# Design review: an antibody Fv against the acetolactate synthase small subunit

Target sequence: MRYQIDLIMRRAEGALARVIGTAERRGFQPIGVDGGLQSDGEHWHLRMNVEGQRSGEGLQAQLRKLHDCLAVEVSPCR

Starting Fv: VH: QVQLQESGPGLVKPSQTLSLTCSFSGFSQEISGLILGWIRQPSGKGLEWLAYIDQNDRKYYNPSLKSRLTISKDTSKNQVSLKITSVTAADTAVYFCARFLLGRILYWGQGTLVTVSS VL: DIQMTQSTSSLSASVGDRVTITCRASQRIDLNLAWYQQKPGKAVKLLIYYTSFRQSGVPSRFSGSGSGTDYTLTISSLQQEDFATYFCQQGLNNTVTFGQGTKLEIK

Predicted structure:
């Protein structure tokens, strides 16, 4: 099952790695990462595609618990 | 190119049910993973959100209108529909379908006017 | 239920002016605010999301700011094409509410 993850997150040391690590620990393999630092120099808008067999709703809940993640949406895709 | 196209009756009599359909095209992905919904605008007035279906098929409605609204999705036809029961002149508006993402509306349809009149 | 208020319904300005449009939420919305542009006969356009993020393709003269309950859209140097109605919108707690709109007119 493939999912697209859209995130708004703070620029912080290790924050991107924590997002990727959380997805992997939950059984989701990253298959694409796109995004960049916003013009304010303080926030990322990140889009990540993942594959996994667990629920996307559960992954969304886990990512929303991360301090650096300000907004998270996980949706199924092909 | 992504397009959202509303289709509606144009004219509806009071007390009847208003039915609207939105067709989606130009997406490379199925609409089952999209957050899709409806907004309306009475003539010369502001915008009012009506409903959306999220990517997990949960339905959310404007609380002030919830008892009269039904939203549905037909993924095989790439369509989202809205019904409003017991319409009155207050339901006369331009109706927009919309794609939502991260708490904002990324794409709006062109809108379709529905007039409630006897 | 979160109410969004745009206290100014109409604003007159000239090409080249700097214009500020304000929006107030009835409670804190944690930067979950977007701005839209509406012109007659055209599709509504997203300008700004998450308070200050400019949507792709939106000119850099558009900027957003704010925190807590008070938010602003600024157009730094008005162009002819910027005369339109502007709406703010919040989407916290799986509900969506809009401000009443501010019509920006040619002086």
């Amino acid at each position: 099952m493939r999912y697209q993850i859209d995130l708004i997150m703070r620029r912080a040391e290790g924050a991107l790695a924590r997002v990727i690590g959380t997805a992997e620990r939950r059984g989701f393999q990253p298959i694409g990462v796109d995004g960049g630092l916003q013009s304010d120099g303080e926030h990322w808008h990140l889009r990540m595609n993942v594959e996994g067999q667990r629920s996307g709703e559960g992954l969304q809940a886990q990512l929303r618990k991360l301090h650096d993640c300000l907004a998270v949406e996980v949706s199924p895709c092909r | 190119q992504v397009q959202l196209q509303e289709s509606g009756p144009g004219l509806v009599k009071p007390s009847q049910t208003l039915s609207l359909t939105c067709s989606f095209s130009g997406f490379s992905q199925e609409i089952s993973g999209l957050i899709l919904g409806w907004i309306r605008q009475p003539s010369g007035k502001g915008l009012e959100w009506l409903a959306y279906i999220d990517q997990n098929d949960r339905k959310y409605y404007n609380p002030s209108l919830k008892s009269r609204l039904t939203i549905s999705k037909d993924t095989s036809k790439n369509q989202v529909s809205l019904k409003i029961t017991s319409v009155t002149a207050a339901d006369t508006a331009v109706y927009f379908c919309a794609r939502f993402l991260l708490g904002r509306i990324l794409y709006w349809g062109q809108g379709t006017l529905v007039t409630v009149s006897s | 239920d979160i109410q969004m208020t745009q206290s100014t319904s109409s604003l007159s300005a000239s090409v080249g002016d700097r214009v500020t449009i304000t929006c107030r939420a009835s409670q804190r919305i944690d930067l979950n605010l977007a701005w839209y542009q509406q012109k007659p006969g055209k599709a509504v356009k997203l300008l700004i999301y998450y308070t200050s993020f400019r949507q792709s393709g939106v000119p850099s003269r558009f900027s957003g700011s704010g925190s807590g309950t008070d938010y602003t859209l600024t157009i730094s140097s008005l162009q002819q094409e910027d005369f339109a109605t502007y709406f703010c919108q919040q989407g916290l707690n799986n509900t969506v509410t809009f401000g009443q709109g501010t019509k920006l007119e040619i002086k």

The target is the Xanthomonadales-type acetolactate synthase small subunit from Pseudomonadota, or possibly one domain of it. Nothing here is measured: every structure and every effect on binding is a model's prediction. Numbering runs sequentially along each chain, not by an antibody scheme.

The site consists mostly of target strands, with a helix contributing Glu57 and Gln60. In the starting design, heavy-chain Leu101 and Leu102 of CDR-H3 lie against the strands, while heavy-chain Gln55, Asn56 and Arg58 reach the helix. Light-chain Tyr49, Tyr50 and Phe53 cover a patch around target Ile8, His45 and Leu70. Each mutant is made from, and compared with, the best design so far, called the working design.

## Light-chain tyrosine 49 to phenylalanine

Where light-chain tyrosine 49 becomes phenylalanine, predicted affinity slips. This framework tyrosine rests against target His45 and hydrogen-bonds to it. The mutant has no reliable modelled pose, but phenylalanine differs only in lacking the hydroxyl, which suggests that the hydrogen bond matters.

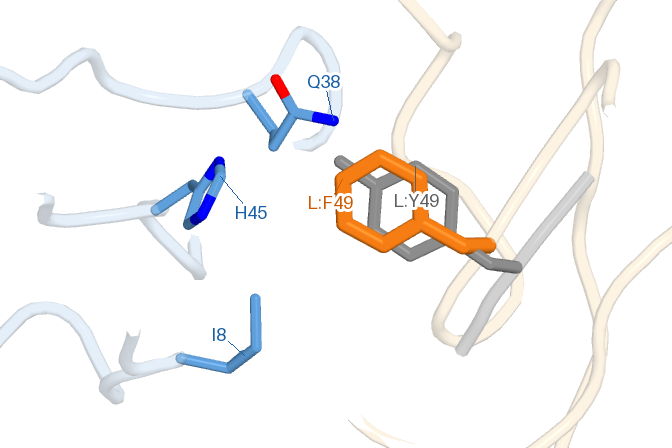
Light-chain tyrosine 49 (old side chain, gray) to phenylalanine (new, orange), with target Ile8, Gln38 and His45 in blue. These views use one predicted model apiece and draw its polar contacts as dashes; the text counts only contacts that most of the models share.

## Light-chain tyrosine 49 to asparagine

Following the replacement of light-chain tyrosine 49 with asparagine, the Fv is predicted to bind much more weakly. The new contacts are uncertain. Asparagine can form hydrogen bonds, but it is probably too short to reach target His45 and has no ring to lay against it.

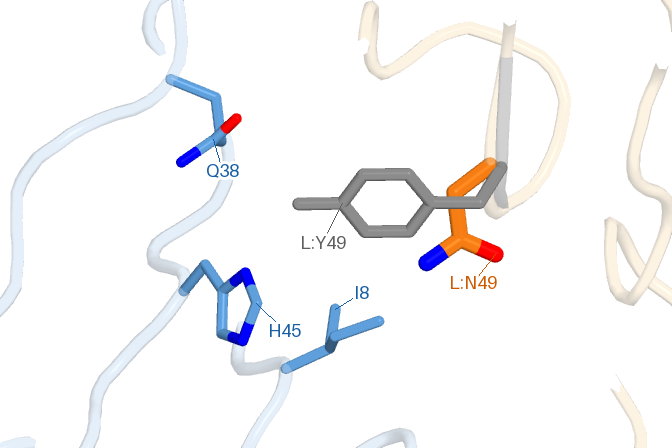
Light-chain tyrosine 49 to asparagine, overlaid on the earlier pose, with target Ile8, Gln38 and His45.

## Light-chain tyrosine 50 to histidine

When you change light-chain tyrosine 50 to histidine, computed affinity falls sharply. This CDR-L2 tyrosine covers target Ile8 and Leu70, both aliphatic. The model cannot place the mutant reliably, but a smaller, more polar ring is plausibly a poor match for that hydrophobic surface.

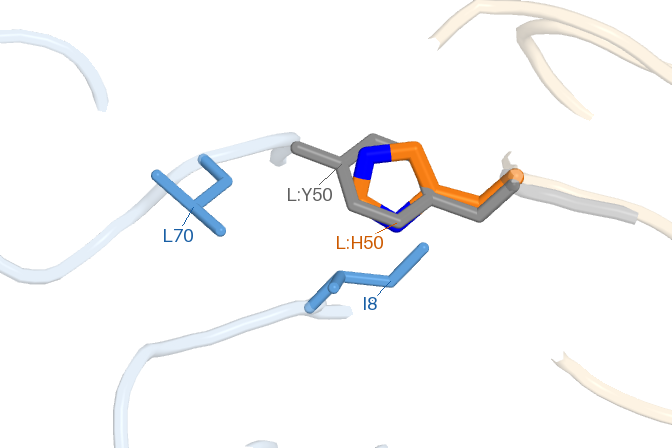
Light-chain tyrosine 50 to histidine, overlaid on the earlier pose, with target Ile8 and Leu70.

## Heavy-chain glutamine 55 to tyrosine

Versus the working design, the heavy-chain glutamine 55 to tyrosine mutant is expected to be the weaker binder. From CDR-H2, the glutamine hydrogen-bonds to target Gln60 and to the backbone of target Val74. A bulky, rigid ring probably cannot reproduce both bonds, although no dependable pose confirms this.

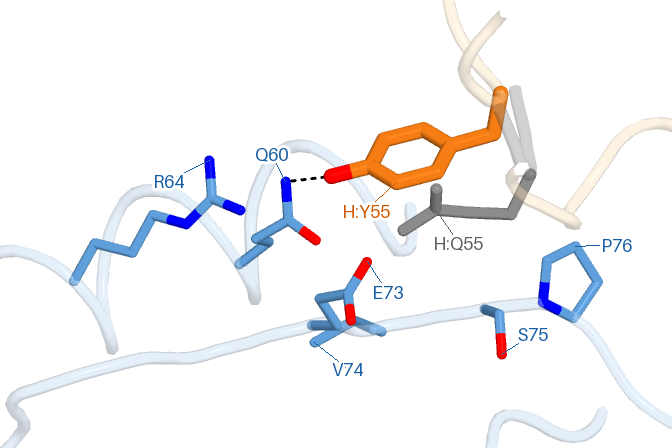
Heavy-chain glutamine 55 to tyrosine, with target Gln60, Val74, Ser75 and Pro76.

## Heavy-chain isoleucine 35 to asparagine

Where heavy-chain isoleucine 35 becomes asparagine, predicted affinity drops steeply. This CDR-H1 isoleucine sits against target Glu73, and the mutant's placement is unresolved. Glutamate has a nonpolar stem beneath its charge, so a hydrophobic neighbour may suit it better here than an amide.

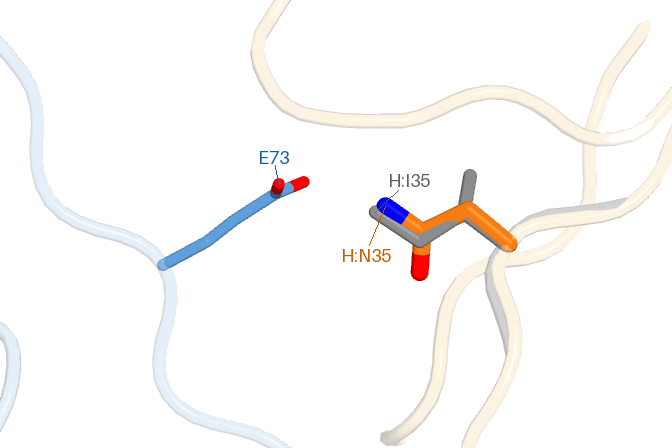
Heavy-chain isoleucine 35 to asparagine, overlaid on the earlier pose, with target Glu73.

## Heavy-chain aspartate 54 to asparagine

Following the change of heavy-chain aspartate 54 to asparagine, modelled binding is weaker. Contacts do not explain this: the CDR-H2 aspartate has no consistent partner on the target, and the mutant's pose is uncertain.

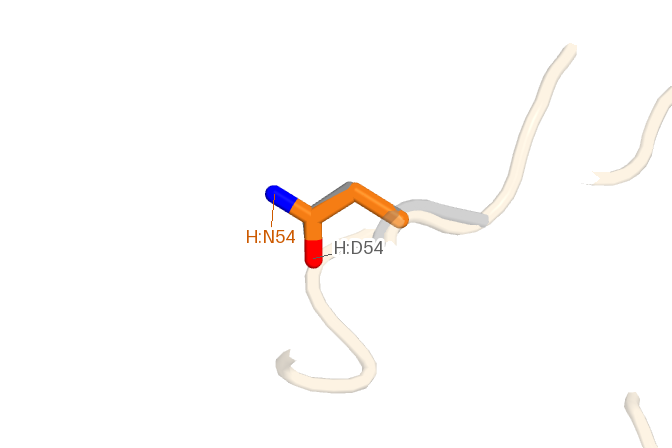
Heavy-chain aspartate 54 to asparagine, overlaid on the earlier pose, with no target residue near enough to draw.

## Light-chain tyrosine 50 to serine

When you put serine in place of light-chain tyrosine 50, predicted affinity falls a long way. No trustworthy pose emerges, but so small and polar a residue would likely leave target Ile8 and Leu70 uncovered. The starting Fv is still the working design.

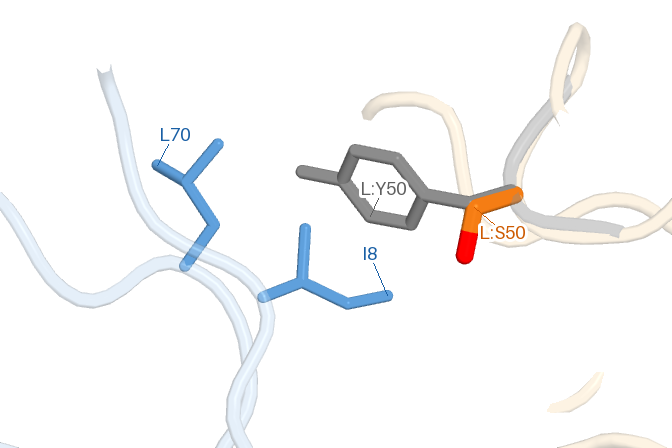
Light-chain tyrosine 50 to serine, overlaid on the earlier pose, with target Ile8 and Leu70.

## Heavy-chain arginine 104 to tyrosine

Versus the working design, the heavy-chain arginine 104 to tyrosine mutant is predicted to be the stronger binder. At this CDR-H3 position both residues merely graze target His45, so local contacts leave the gain unexplained. Elsewhere, heavy-chain Glu30 comes to rest against target Arg78, perhaps through a small shift in how the Fv sits. The replacement is carried forward.

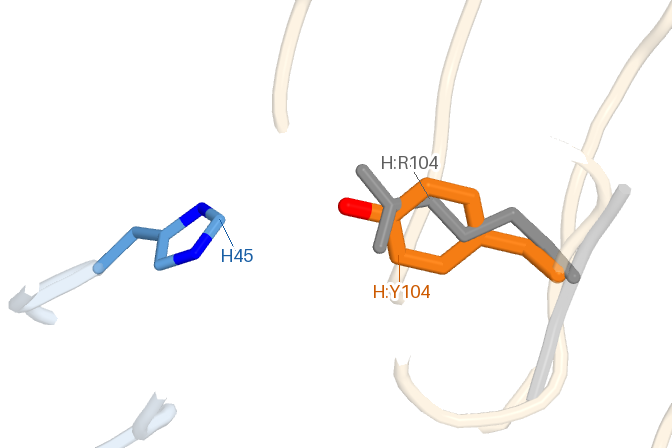
Heavy-chain arginine 104 to tyrosine, with target His45.

## Light-chain arginine 54 to threonine

Where light-chain arginine 54 becomes threonine, computed affinity is roughly preserved. This CDR-L2 position loses a glancing contact with target Ser39, and light-chain Ser52 loses its hydrogen bond to target Asp40. These links to a target loop seem to contribute little. The working design keeps its arginine.

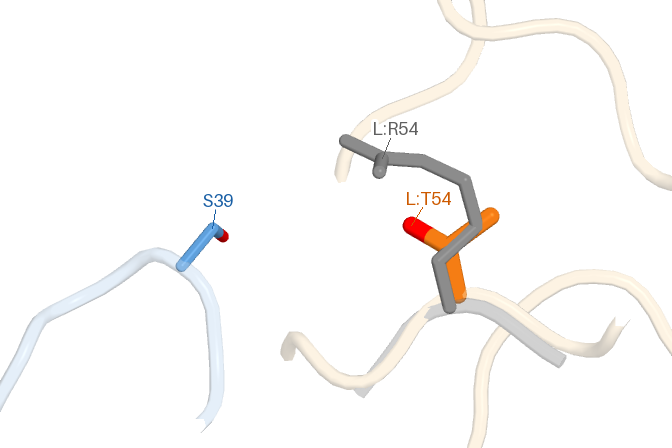
Light-chain arginine 54 to threonine, with target Ser39.

## Light-chain tyrosine 49 to glutamine

Following the replacement of light-chain tyrosine 49 with glutamine, the Fv is expected to bind far more weakly. Glutamine is longer than asparagine, yet it too appears unable to stand in for tyrosine against target His45. Its pose is uncertain, but the replacements here together suggest that both ring and hydroxyl count.

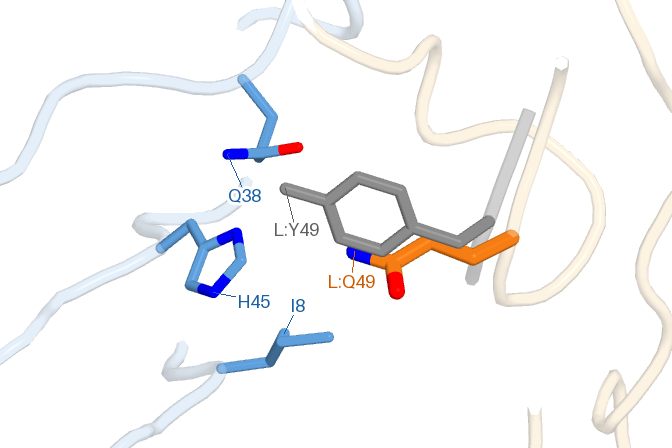
Light-chain tyrosine 49 to glutamine, with target Ile8, Gln38 and His45.

## Light-chain phenylalanine 53 to threonine

When you change light-chain phenylalanine 53 to threonine, predicted affinity falls. In the working design, this CDR-L2 ring touches target Ile8, Gln38, His43, Trp44 and His45. Threonine keeps only target Gln38, and its new hydrogen bond to that residue apparently does not repay the lost packing.

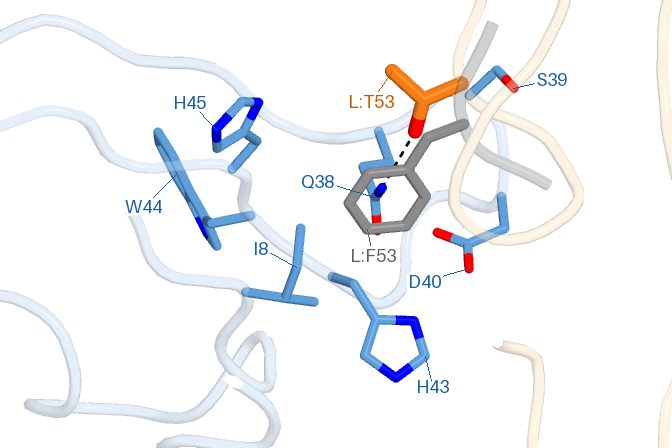
Light-chain phenylalanine 53 to threonine, with target Ile8, Gln38, His43, Trp44 and His45.

## Light-chain tyrosine 50 to phenylalanine

Versus the working design, the light-chain tyrosine 50 to phenylalanine mutant is modelled as the stronger binder. Both rings cover target Ile8 and Leu70. Removing the hydroxyl may avoid the cost of holding a polar group near nonpolar surface, which fits the losses with histidine and serine. The replacement joins the working design.

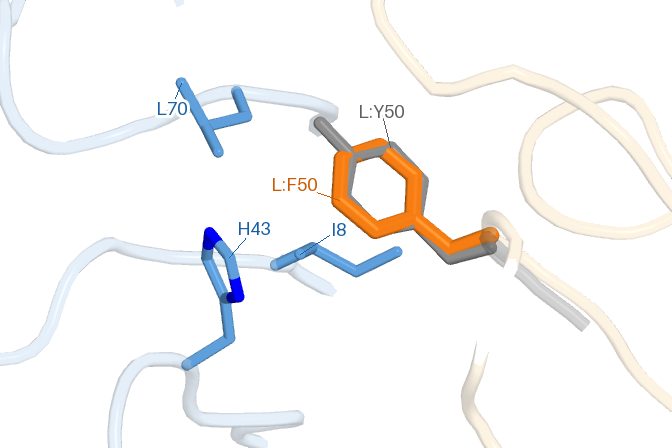
Light-chain tyrosine 50 to phenylalanine, with target Ile8, His43 and Leu70.

## Heavy-chain glutamate 30 to tyrosine

Where heavy-chain glutamate 30 becomes tyrosine, predicted affinity stays about level. In the current working design this CDR-H1 glutamate only brushes target Arg78, whereas tyrosine lies against it and forms a hydrogen bond. Heavy-chain Gln55 also picks up target Pro76, and light-chain Phe53 picks up target Trp44. The added contacts bring no clear benefit, and glutamate stays.

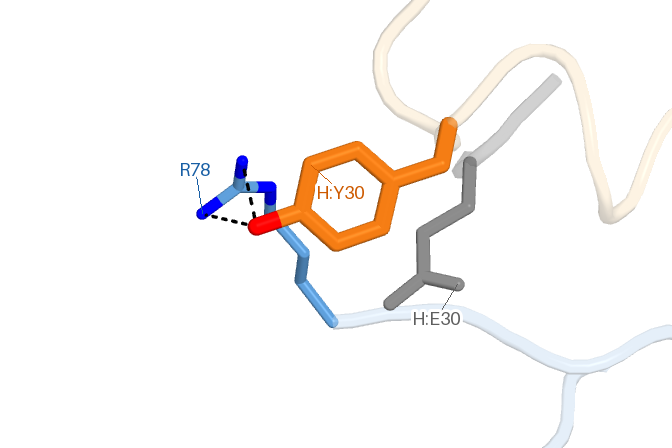
Heavy-chain glutamate 30 to tyrosine, with target Arg78.

## Light-chain phenylalanine 53 to isoleucine

Following the change of light-chain phenylalanine 53 to isoleucine, the Fv is predicted to bind more strongly. Isoleucine gives up target His43 and His45 but keeps target Gln38 and, unlike threonine, target Ile8, suggesting that this hydrophobic contact is the valuable one.

Adjustments elsewhere may also help. Light-chain Tyr49 now meets target Ile8, heavy-chain Gln55 meets target Pro76, and heavy-chain Asn56 hydrogen-bonds to target Glu57. The replacement is kept.

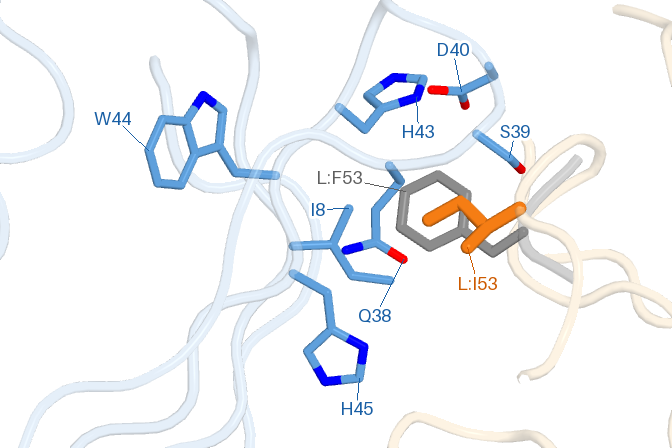
Light-chain phenylalanine 53 to isoleucine, with target Ile8, Gln38, His43 and His45.

## Heavy-chain leucine 101 to asparagine

When you put asparagine in place of heavy-chain leucine 101, computed affinity falls steeply. The leucine leans on target Asp6. An amide might seem a natural partner for aspartate, but the model finds no convincing pose, and the position may depend on leucine's nonpolar bulk.

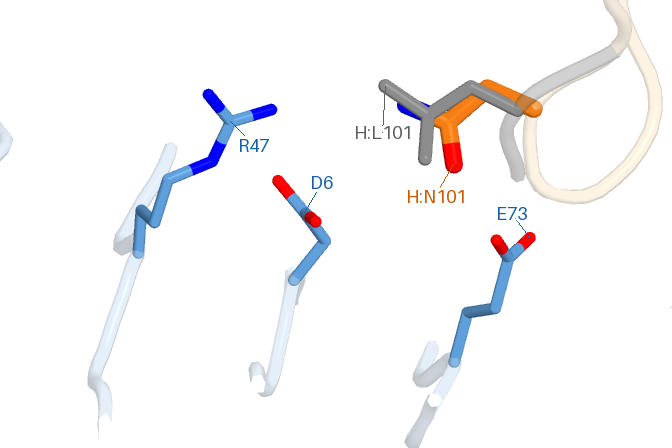
Heavy-chain leucine 101 to asparagine, overlaid on the earlier pose, with target Asp6, Arg47 and Glu73.

## Heavy-chain leucine 102 to valine

Versus the working design, the heavy-chain leucine 102 to valine mutant is expected to be a far weaker binder. The leucine nestles among target Asp6, Ile8, His45, Ala71, Val72 and Glu73, and its backbone hydrogen-bonds to that glutamate. The mutant's contacts are uncertain, but the shorter, beta-branched valine may underfill this space or disturb the backbone bond.

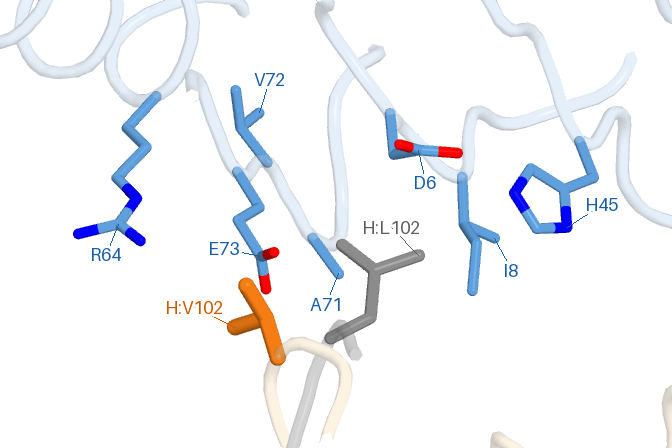
Heavy-chain leucine 102 to valine, overlaid on the earlier pose, with target Asp6, Ile8, His45, Ala71, Val72 and Glu73.

## Heavy-chain leucine 101 to tyrosine

Where heavy-chain leucine 101 becomes tyrosine, predicted affinity declines. Leucine touches only target Asp6, while tyrosine touches and hydrogen-bonds to both target Asp6 and His45. Light-chain Tyr49 also gains a hydrogen bond to target Gln38.

However, heavy-chain Gln55 loses target Pro76, and heavy-chain Asn56 loses its hydrogen bond to target Glu57. The larger ring may win local contacts at the expense of the CDR-H2 fit. Leucine stays.

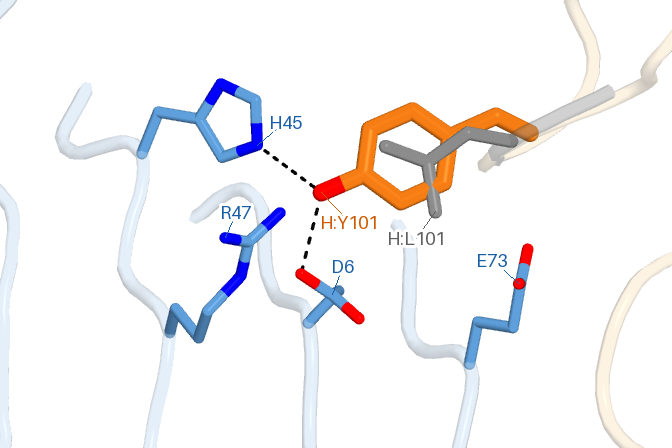
Heavy-chain leucine 101 to tyrosine, with target Asp6, His45, Arg47 and Glu73.

## The resulting design

The best design combines heavy-chain arginine 104 to tyrosine, light-chain tyrosine 50 to phenylalanine and light-chain phenylalanine 53 to isoleucine. It is predicted to bind far better than the starting Fv, and its interface is modelled with confidence.

Final Fv: VH: QVQLQESGPGLVKPSQTLSLTCSFSGFSQEISGLILGWIRQPSGKGLEWLAYIDQNDRKYYNPSLKSRLTISKDTSKNQVSLKITSVTAADTAVYFCARFLLGYILYWGQGTLVTVSS VL: DIQMTQSTSSLSASVGDRVTITCRASQRIDLNLAWYQQKPGKAVKLLIYFTSIRQSGVPSRFSGSGSGTDYTLTISSLQQEDFATYFCQQGLNNTVTFGQGTKLEIK

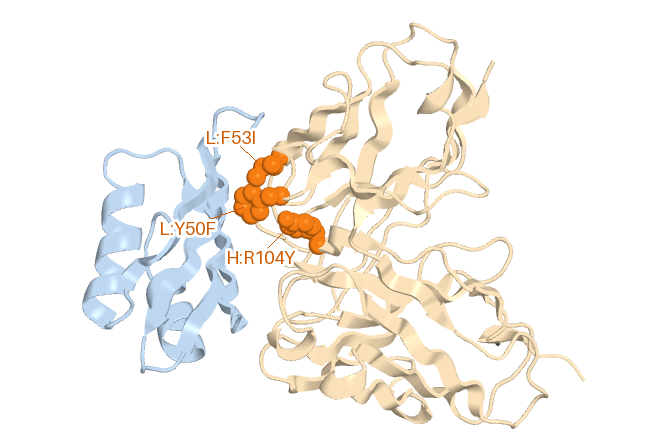
The whole final complex, with the target pale blue, the Fv pale orange and the side chains that differ from the start as orange spheres.

## What this target wants from a binder

The predictions favor well-fitted hydrophobic side chains around target Ile8: leucine at heavy-chain 102, phenylalanine at light-chain 50 and isoleucine at light-chain 53. Beside them, light-chain 49 does best as tyrosine, offering target His45 both a ring and a hydroxyl. Even against target Asp6 and Glu73, the nonpolar heavy-chain Leu101 and Ile35 are preferred to asparagine.

At the target helix, the favored design is polar. Heavy-chain Gln55 bridges target Gln60 and the Val74 backbone. Heavy-chain Asn56 and Arg58, neither of them varied, meet target Glu57 with a hydrogen bond and a salt bridge respectively. Heavy-chain Asp54 and Tyr104 are also favored, for unclear reasons, while heavy-chain 30 and light-chain 54 each tolerate the replacement tried.

The predictions argue against smaller polar residues on the hydrophobic patch, against shortening heavy-chain Leu102, and against tyrosine at heavy-chain 55 or 101. They give no reason to add a hydrogen bond at the cost of existing packing.